# Editing a nanobody against a DUF6455 family protein from Bosea

The target was a DUF6455 family protein from Bosea, possibly a single domain of it. Its site was largely helical, mixing nonpolar side chains with several arginines and taking in the N-terminus. The binder was a 124-residue nanobody (VHH).

Target sequence: MFKRVQRQAGLFREMIERGCVDPGAAAKEDRGSAFAVAARLCLQCPHASACRNWLDSGVPGPAPGFCQNAAYLDHVSSISKAMIP

Starting nanobody: DVQLVESGGGLVQPGGSLRLSCAYSGSSFTVLAVDWYRQAPGKERELVAGILIGEGGAADSTNYADSVKGRFTISRDSAKNTVYLQMNSLKPEDTAVYYCNALAVVGGRLDNYWGQGTQVTVSS

Backbone model:
């Protein structure tokens, strides 16, 4: 059943909203391919329950160690930081 | 912008076969998953089959509703931006409008996009 895929798409959307200040800028990297790769990793992620718990906890800081997108999320948060004086 | 167009519907006898196509086009988009839904008269729209598109030569992941398992096959042609639904051993109960839905990245957003549907009628 593909309800799981739609749920995990929602998790990705929440992670981007939380960690990426400028999704438009992130979406332009490698002509959009970097963003699509990150989305695909979340759609296939085996840690959806742990991801849901982390998002609900509200704990600040970088994505947890189980997250295959931890490096990507850190990267896209820094794109916006580089533009802030 | 992403546009989806379904085709391949028609009238077929019970036990017959049809192949539906879902062609997607537009600018600056990446399709990650495609689902087929159907809606029979007086009924709610239901999920029929789905494909999660593999990247870099990775295998696609497919799933089916129990009512069509073993009779329907979802596949894709990456070169043509098209997903297919091969429908075999068709029954009158399969009569419906069939819709495709793409889960796609467009402009920094991950959203669902729908086609307008194609009619499948299974009758003697």
């Amino acid at each position: 059943m593909f309800k799981r895929v739609q749920r995990q798409a929602g998790l990705f959307r929440e992670m981007i909203e939380r960690g990426c200040v400028d999704p438009g800028a992130a979406a332009k990297e490698d002509r959009g391919s970097a963003f699509a790769v990150a989305a695909r990793l979340c759609l296939q992620c085996p840690h959806a329950s742990a991801c849901r718990n982390w998002l609900d906890s509200g704990v600040p800081g970088p994505a947890p160690g189980f997250c295959q997108n931890a490096a990507y999320l850190d990267h896209v948060s820094s794109i916006s930081k580089a533009m802030i004086p | 912008d992403v546009q989806l167009v379904e085709s391949g519907g028609g009238l077929v006898q019970p036990g017959g076969s049809l192949r539906l196509s879902c062609a997607y086009s537009g600018s600056s988009f990446t399709v990650l998953a495609v689902d087929w839904y159907r809606q029979a008269p007086g009924k709610e729209r239901e999920l029929v089959a789905g494909i999660l598109i593999g990247e870099g030569g990775a295998a696609d992941s497919t799933n089916y509703a129990d009512s069509v398992k073993g009779r329907f096959t979802i596949s894709r042609d990456s070169a043509k931006n098209t997903v297919y639904l091969q429908m075999n051993s068709l029954k009158p109960e399969d009569t419906a409008v069939y819709y495709c839905n793409a889960l796609a990245v467009v402009g920094g957003r991950l959203d669902n996009y729908w086609g307008q549907g194609t009619q499948v009628t299974v009758s003697s």

All structures and binding effects described here were computed, not measured. Each round edited the incumbent, the best design so far, and was compared with it. Residues are numbered sequentially along each chain, not by an antibody scheme, and belong to the nanobody unless assigned to the target.

## Round 1: arginine in place of Gly50, asparagine in place of Ile53, leucine in place of Gly107

Predicted binding was far weaker, and no reliable complex emerged. Gly50 in CDR2 and Gly107 in CDR3 had grazed target Phe2 and Ala27, respectively, while Ile53 had made a backbone hydrogen bond to target Arg40. Bulk at either glycine may have crowded the interface.

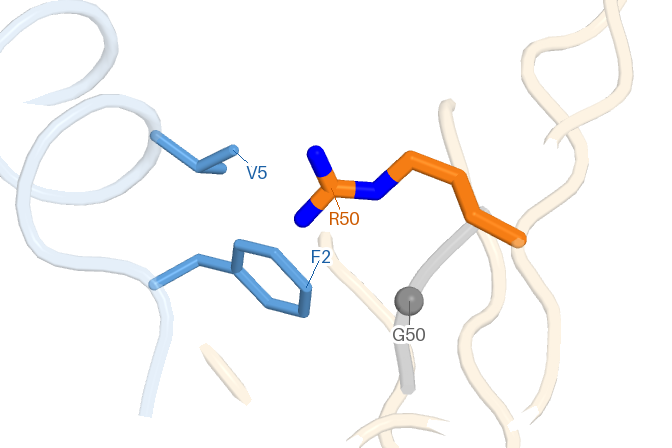
Arginine in place of Gly50 near target Phe2 and Val5, with the old side chain gray, the new orange and target residues blue. Dashes in these pictures mark polar contacts in a single prediction; a bond that most other predictions lack is treated as absent in the text.

## Round 2: arginine in place of Glu55

This edit was predicted to be severely damaging, leaving the binding mode uncertain. Glu55 in CDR2 had packed against target Arg40 and formed a salt bridge with it. Reversing the charge probably turned attraction into repulsion.

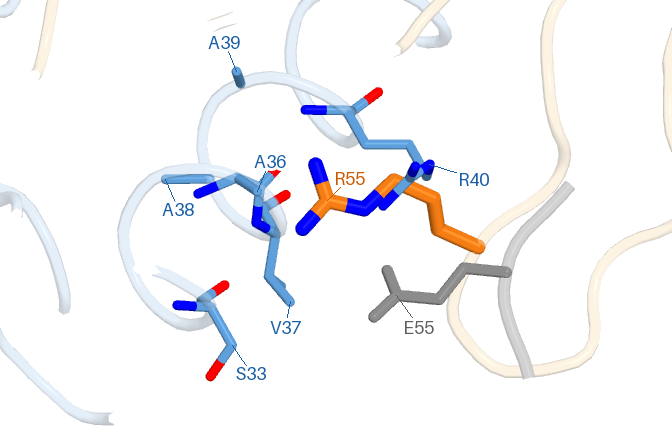
Arginine in place of Glu55, overlaid on the earlier pose, with target Ala36, Val37 and Arg40.

## Round 3: tyrosine in place of Ala58

The modelled interaction got stronger, and the variant became the incumbent. Neither residue at this CDR2 position touched the target consistently, so contacts did not explain the gain.

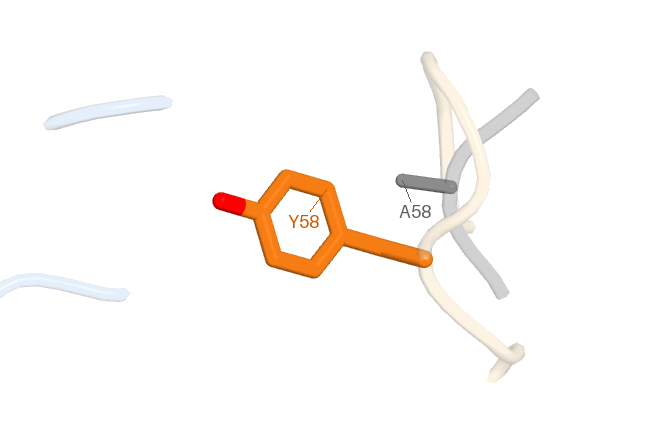
Tyrosine in place of Ala58, with no target residue near enough to draw.

## Round 4: valine in place of Ile53

Valine was predicted to be tolerated, with essentially no change, and was not adopted. The hydrogen bond to target Arg40 persisted, as might be expected of a bond made through the backbone.

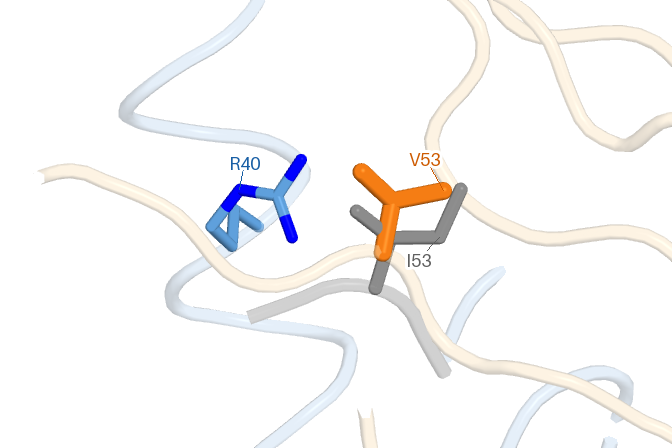
Valine in place of Ile53 beside target Arg40.

## Round 5: serine in place of Gly50, aspartate in place of Leu52, glycine in place of Asp111

These edits were expected to hurt badly, and the nanobody could not be placed reliably. Leu52 in CDR2 had rested against target Leu43 and Gln44, whereas Gly50 and Asp111 had only brushed target Phe2 and Arg13, respectively. Putting a charge against a leucine was one plausible cause.

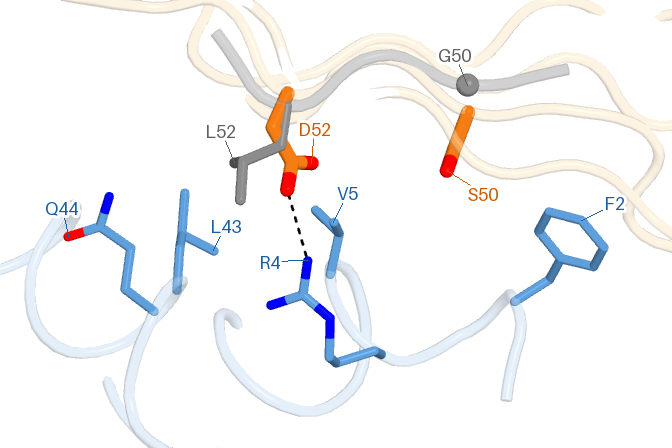
Aspartate in place of Leu52 and serine in place of Gly50, with target Phe2, Leu43 and Gln44.

## Round 6: alanine in place of Thr30, glycine in place of Val31

The modelled interaction got much weaker, with no dependable pose. In CDR1, Thr30 had packed against target Ala36, and Val31 had skimmed target Arg40. Trimming both may have removed packing and loosened the loop.

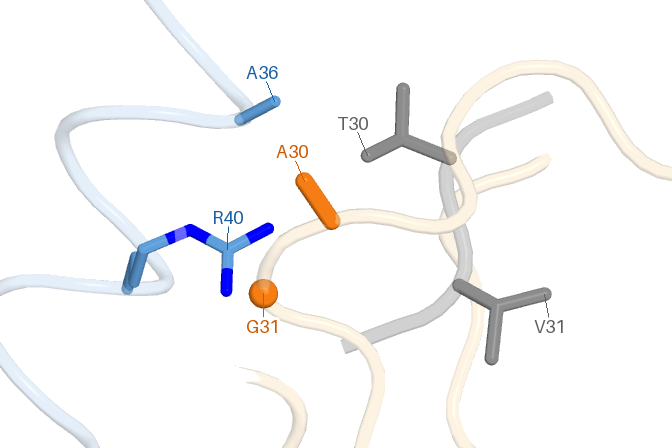
Alanine in place of Thr30 and glycine in place of Val31, overlaid on the earlier pose, with target Ala36 and Arg40.

## Round 7: glutamine in place of Ile53, tyrosine in place of Arg109, glycine in place of Asn112

The combination was predicted to be advantageous and was carried forward. Gln53 kept the backbone bond to target Arg40, and Tyr109 in CDR3 lay against target Pro23, as arginine had. Gly112 gave up a hydrogen bond to target Gln6, and Leu103 left target Ala9.

Elsewhere, Leu32 gained packing against target Arg40, framework Leu47 reached target Met1, and framework Tyr37 hydrogen-bonded to that methionine's backbone. Aromatic rings often suit proline, but no single edit could be credited.

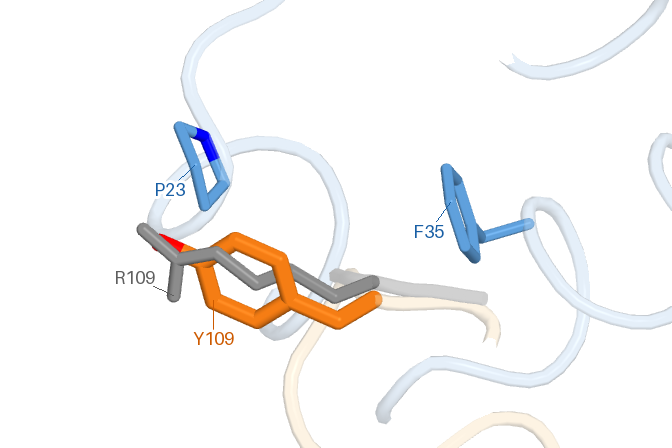
Tyrosine in place of Arg109, with target Pro23 and Phe35.

## Round 8: arginine in place of Leu52, lysine in place of Tyr58

Predicted binding was much weaker, and no convincing complex formed. Leu52 had covered target Leu43, while Tyr58 had lacked a steady partner. As with aspartate, charge at position 52 may have suited this nonpolar spot poorly, though the earlier benefit of Tyr58 could also have been lost.

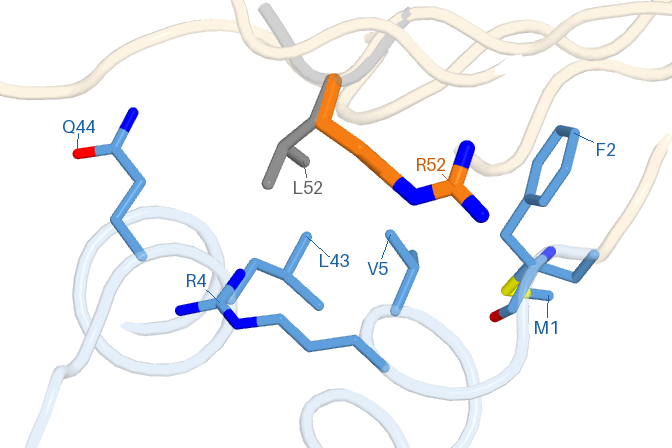
Arginine in place of Leu52, overlaid on the earlier pose, with target Phe2, Leu43 and Gln44.

## Round 9: proline in place of Gly54, aspartate in place of Glu55, leucine in place of Tyr109

This set was predicted to be highly damaging, leaving the pose unresolved. Gly54 had lightly touched target Arg40 and Gln44, Glu55 had packed against that arginine, and Tyr109 against target Pro23. Proline may have distorted CDR2, or aspartate may have been too short despite keeping the charge.

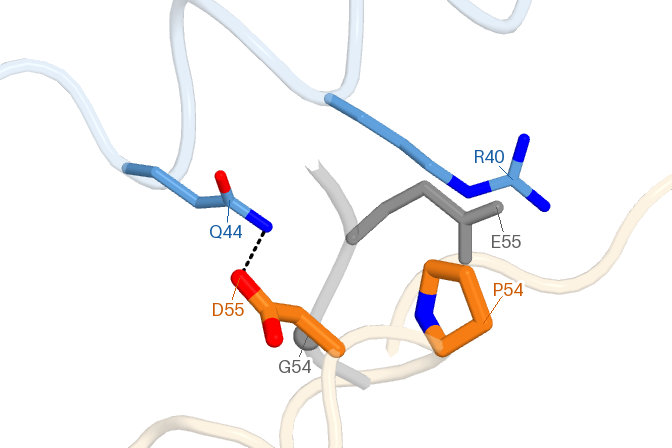
Proline in place of Gly54 and aspartate in place of Glu55, with target Arg40 and Gln44.

## Round 10: tyrosine in place of Thr30, asparagine in place of Gly57

The pair was expected to help and became the incumbent. Where threonine had packed only against target Ala36, Tyr30 also covered target Arg31, Gly32 and Ser33 and hydrogen-bonded to the Arg31 backbone. Val31 took over from Gln53 in making a backbone bond to target Arg40. Position 57 had no lasting contact before or after, so tyrosine seemed the likelier contributor, although it was not tested alone.

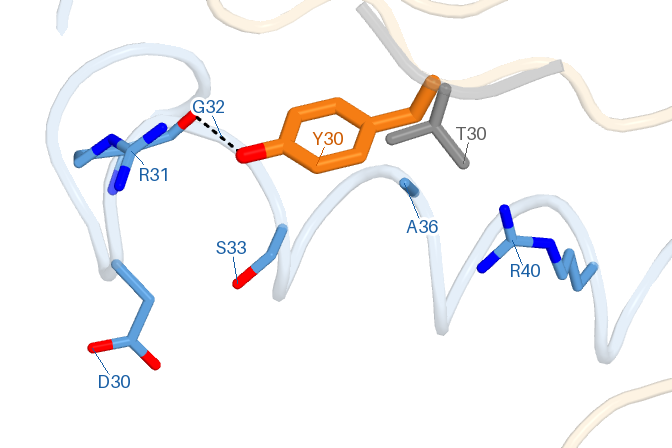
Tyrosine in place of Thr30, with target Arg31, Gly32, Ser33 and Ala36.

## Round 11: isoleucine in place of Val105, glutamate in place of Tyr109

The modelled interaction got weaker. Ile105 in CDR3 kept valine's packing against target Phe35 and Ala36, but Glu109 lost target Pro23, perhaps because a carboxylate suits that nonpolar ring poorly. Leu103 also left target Leu43, while Tyr58 reached target Gln68.

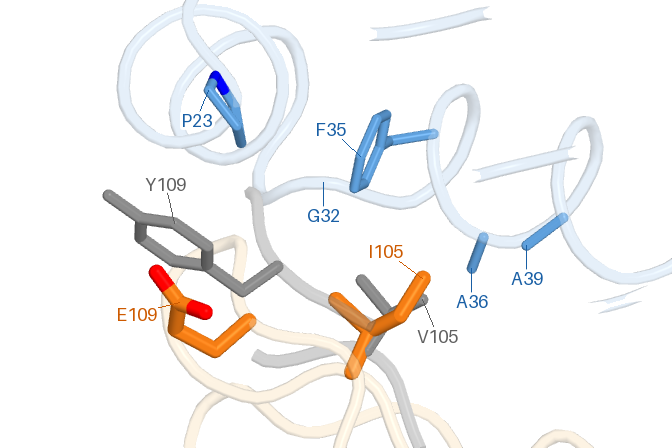
Isoleucine in place of Val105 and glutamate in place of Tyr109, with target Pro23, Phe35 and Ala36.

## Round 12: leucine in place of Tyr30, arginine in place of Gly108

These edits were expected to hurt substantially. Leu30 still packed against target Gly32 and Ala36 but lost target Arg31 and Ser33, including the hydrogen bond. Gly108 had grazed target Pro23, Ala26, Ala27 and Phe35; arginine packed against target Pro23 and Gly24, possibly displacing Tyr109, which lost the proline. Asp35 gained contact with target Met1.

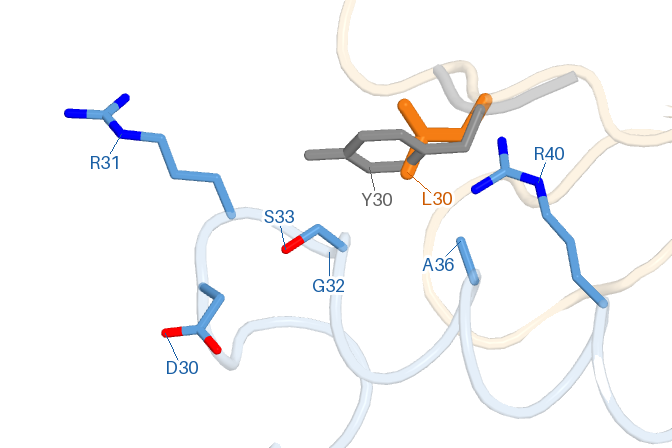
Leucine in place of Tyr30, with target Arg31, Gly32, Ser33 and Ala36.

## Round 13: tryptophan in place of Tyr30, glutamine in place of Val31

Predicted binding was far weaker. Trp30 retained the hydrogen bond to target Arg31 and tyrosine's other partners, but no longer packed against that arginine. Gln31 kept the backbone bond to target Arg40. Tyr109 lost target Pro23 and Leu103 lost target Leu43, while Tyr58 gained target Gln68. The larger side chains may have shifted the nanobody, though these modest changes hardly explained so large a loss.

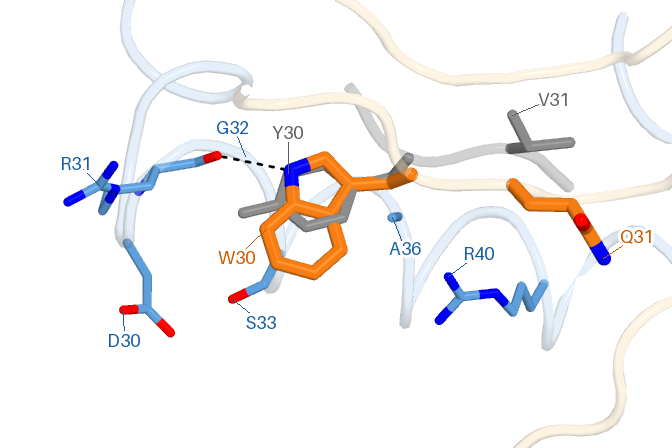
Tryptophan in place of Tyr30 and glutamine in place of Val31, with target Arg31, Ser33, Ala36 and Arg40.

## Round 14: tryptophan in place of Tyr109

The edit was predicted to be tolerated but brought no gain, so tyrosine stayed. The larger ring still lay against target Pro23. Leu103 again left target Leu43 and Tyr58 reached target Gln68, suggesting that this exchange alone did not explain the losses in rounds 11 and 13.

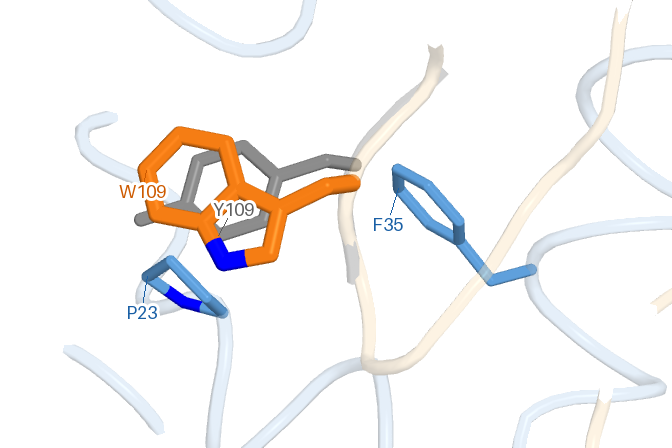
Tryptophan in place of Tyr109, with target Pro23 and Phe35.

## Round 15: glycine in place of Ser28, valine in place of Gly50, arginine in place of Gly107

The modelled interaction got far weaker, and no trustworthy pose remained. The original contacts had been slight: Ser28 with target Arg31, Gly50 with target Phe2, and Gly107 with target Pro23 and Ala27. The glycines may have allowed close approach or particular backbone shapes, but neither was ever edited alone.

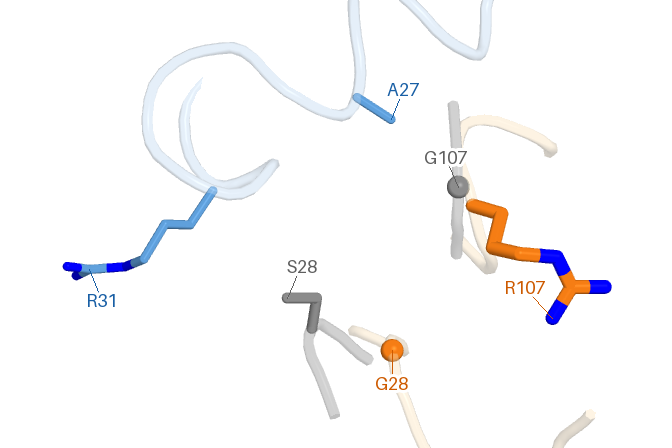
Arginine in place of Gly107 and glycine in place of Ser28, with target Ala27 and Arg31.

## Round 16: leucine in place of Tyr109

Predicted binding was about unchanged, and the incumbent stood. Leucine preserved the packing against target Pro23, so an aromatic ring appeared unnecessary. This pointed to the CDR2 edits as the likelier problem in round 9, although that round used an earlier incumbent.

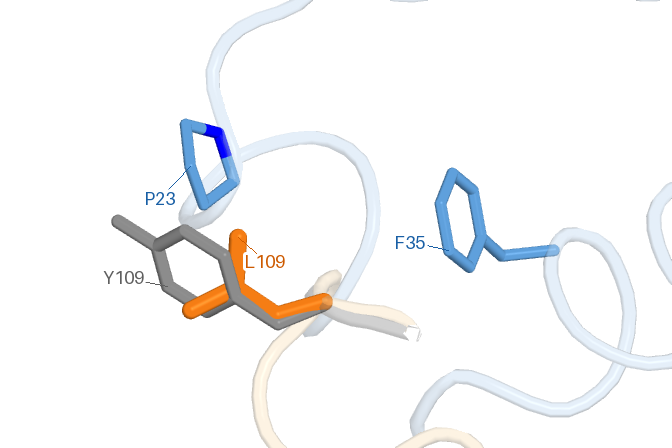
Leucine in place of Tyr109, with target Pro23 and Phe35.

## The final design and what the target wants

The best design came from round 10, carrying Tyr30, Gln53, Asn57, Tyr58, Tyr109 and Gly112. Its predicted binding was far stronger than at the start, with a confidently modelled interface.

Final nanobody: DVQLVESGGGLVQPGGSLRLSCAYSGSSFYVLAVDWYRQAPGKERELVAGILQGEGNYADSTNYADSVKGRFTISRDSAKNTVYLQMNSLKPEDTAVYYCNALAVVGGYLDGYWGQGTQVTVSS

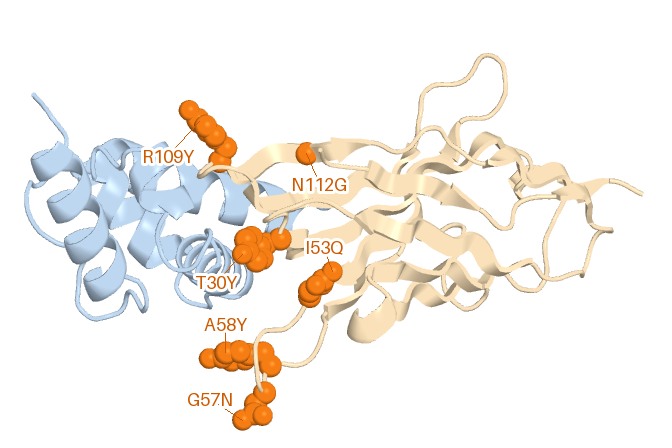
The final complex, with the target pale blue, the nanobody pale orange and side chains differing from the start as orange spheres.

The predictions favored nonpolar cover for the target's helices: Leu32, Leu52 and Leu103 around target Leu43, Val105 against target Phe35 and Ala36, and Leu110 against target Ala9, Phe12 and Arg13. Asp35, Tyr37, Leu47 and Asn63 held the target's N-terminal Met1 and Phe2.

They also favored Glu55 opposite target Arg40, Tyr30 along target Arg31 to Ser33, and a large, uncharged side chain at position 109 against target Pro23. Tyr58, which finally packed against target Gln44, was expected to help. Position 53 bonded through its backbone, finally to target Gln44, and accepted isoleucine, valine or glutamine.

The clearest thing to avoid was positive charge at position 55. Charge at 52, glutamate at 109, proline at 54, replacing Tyr30 or Val31, and enlarging Gly50, Gly107 or Gly108 all accompanied weaker predicted binding, but only alongside other edits.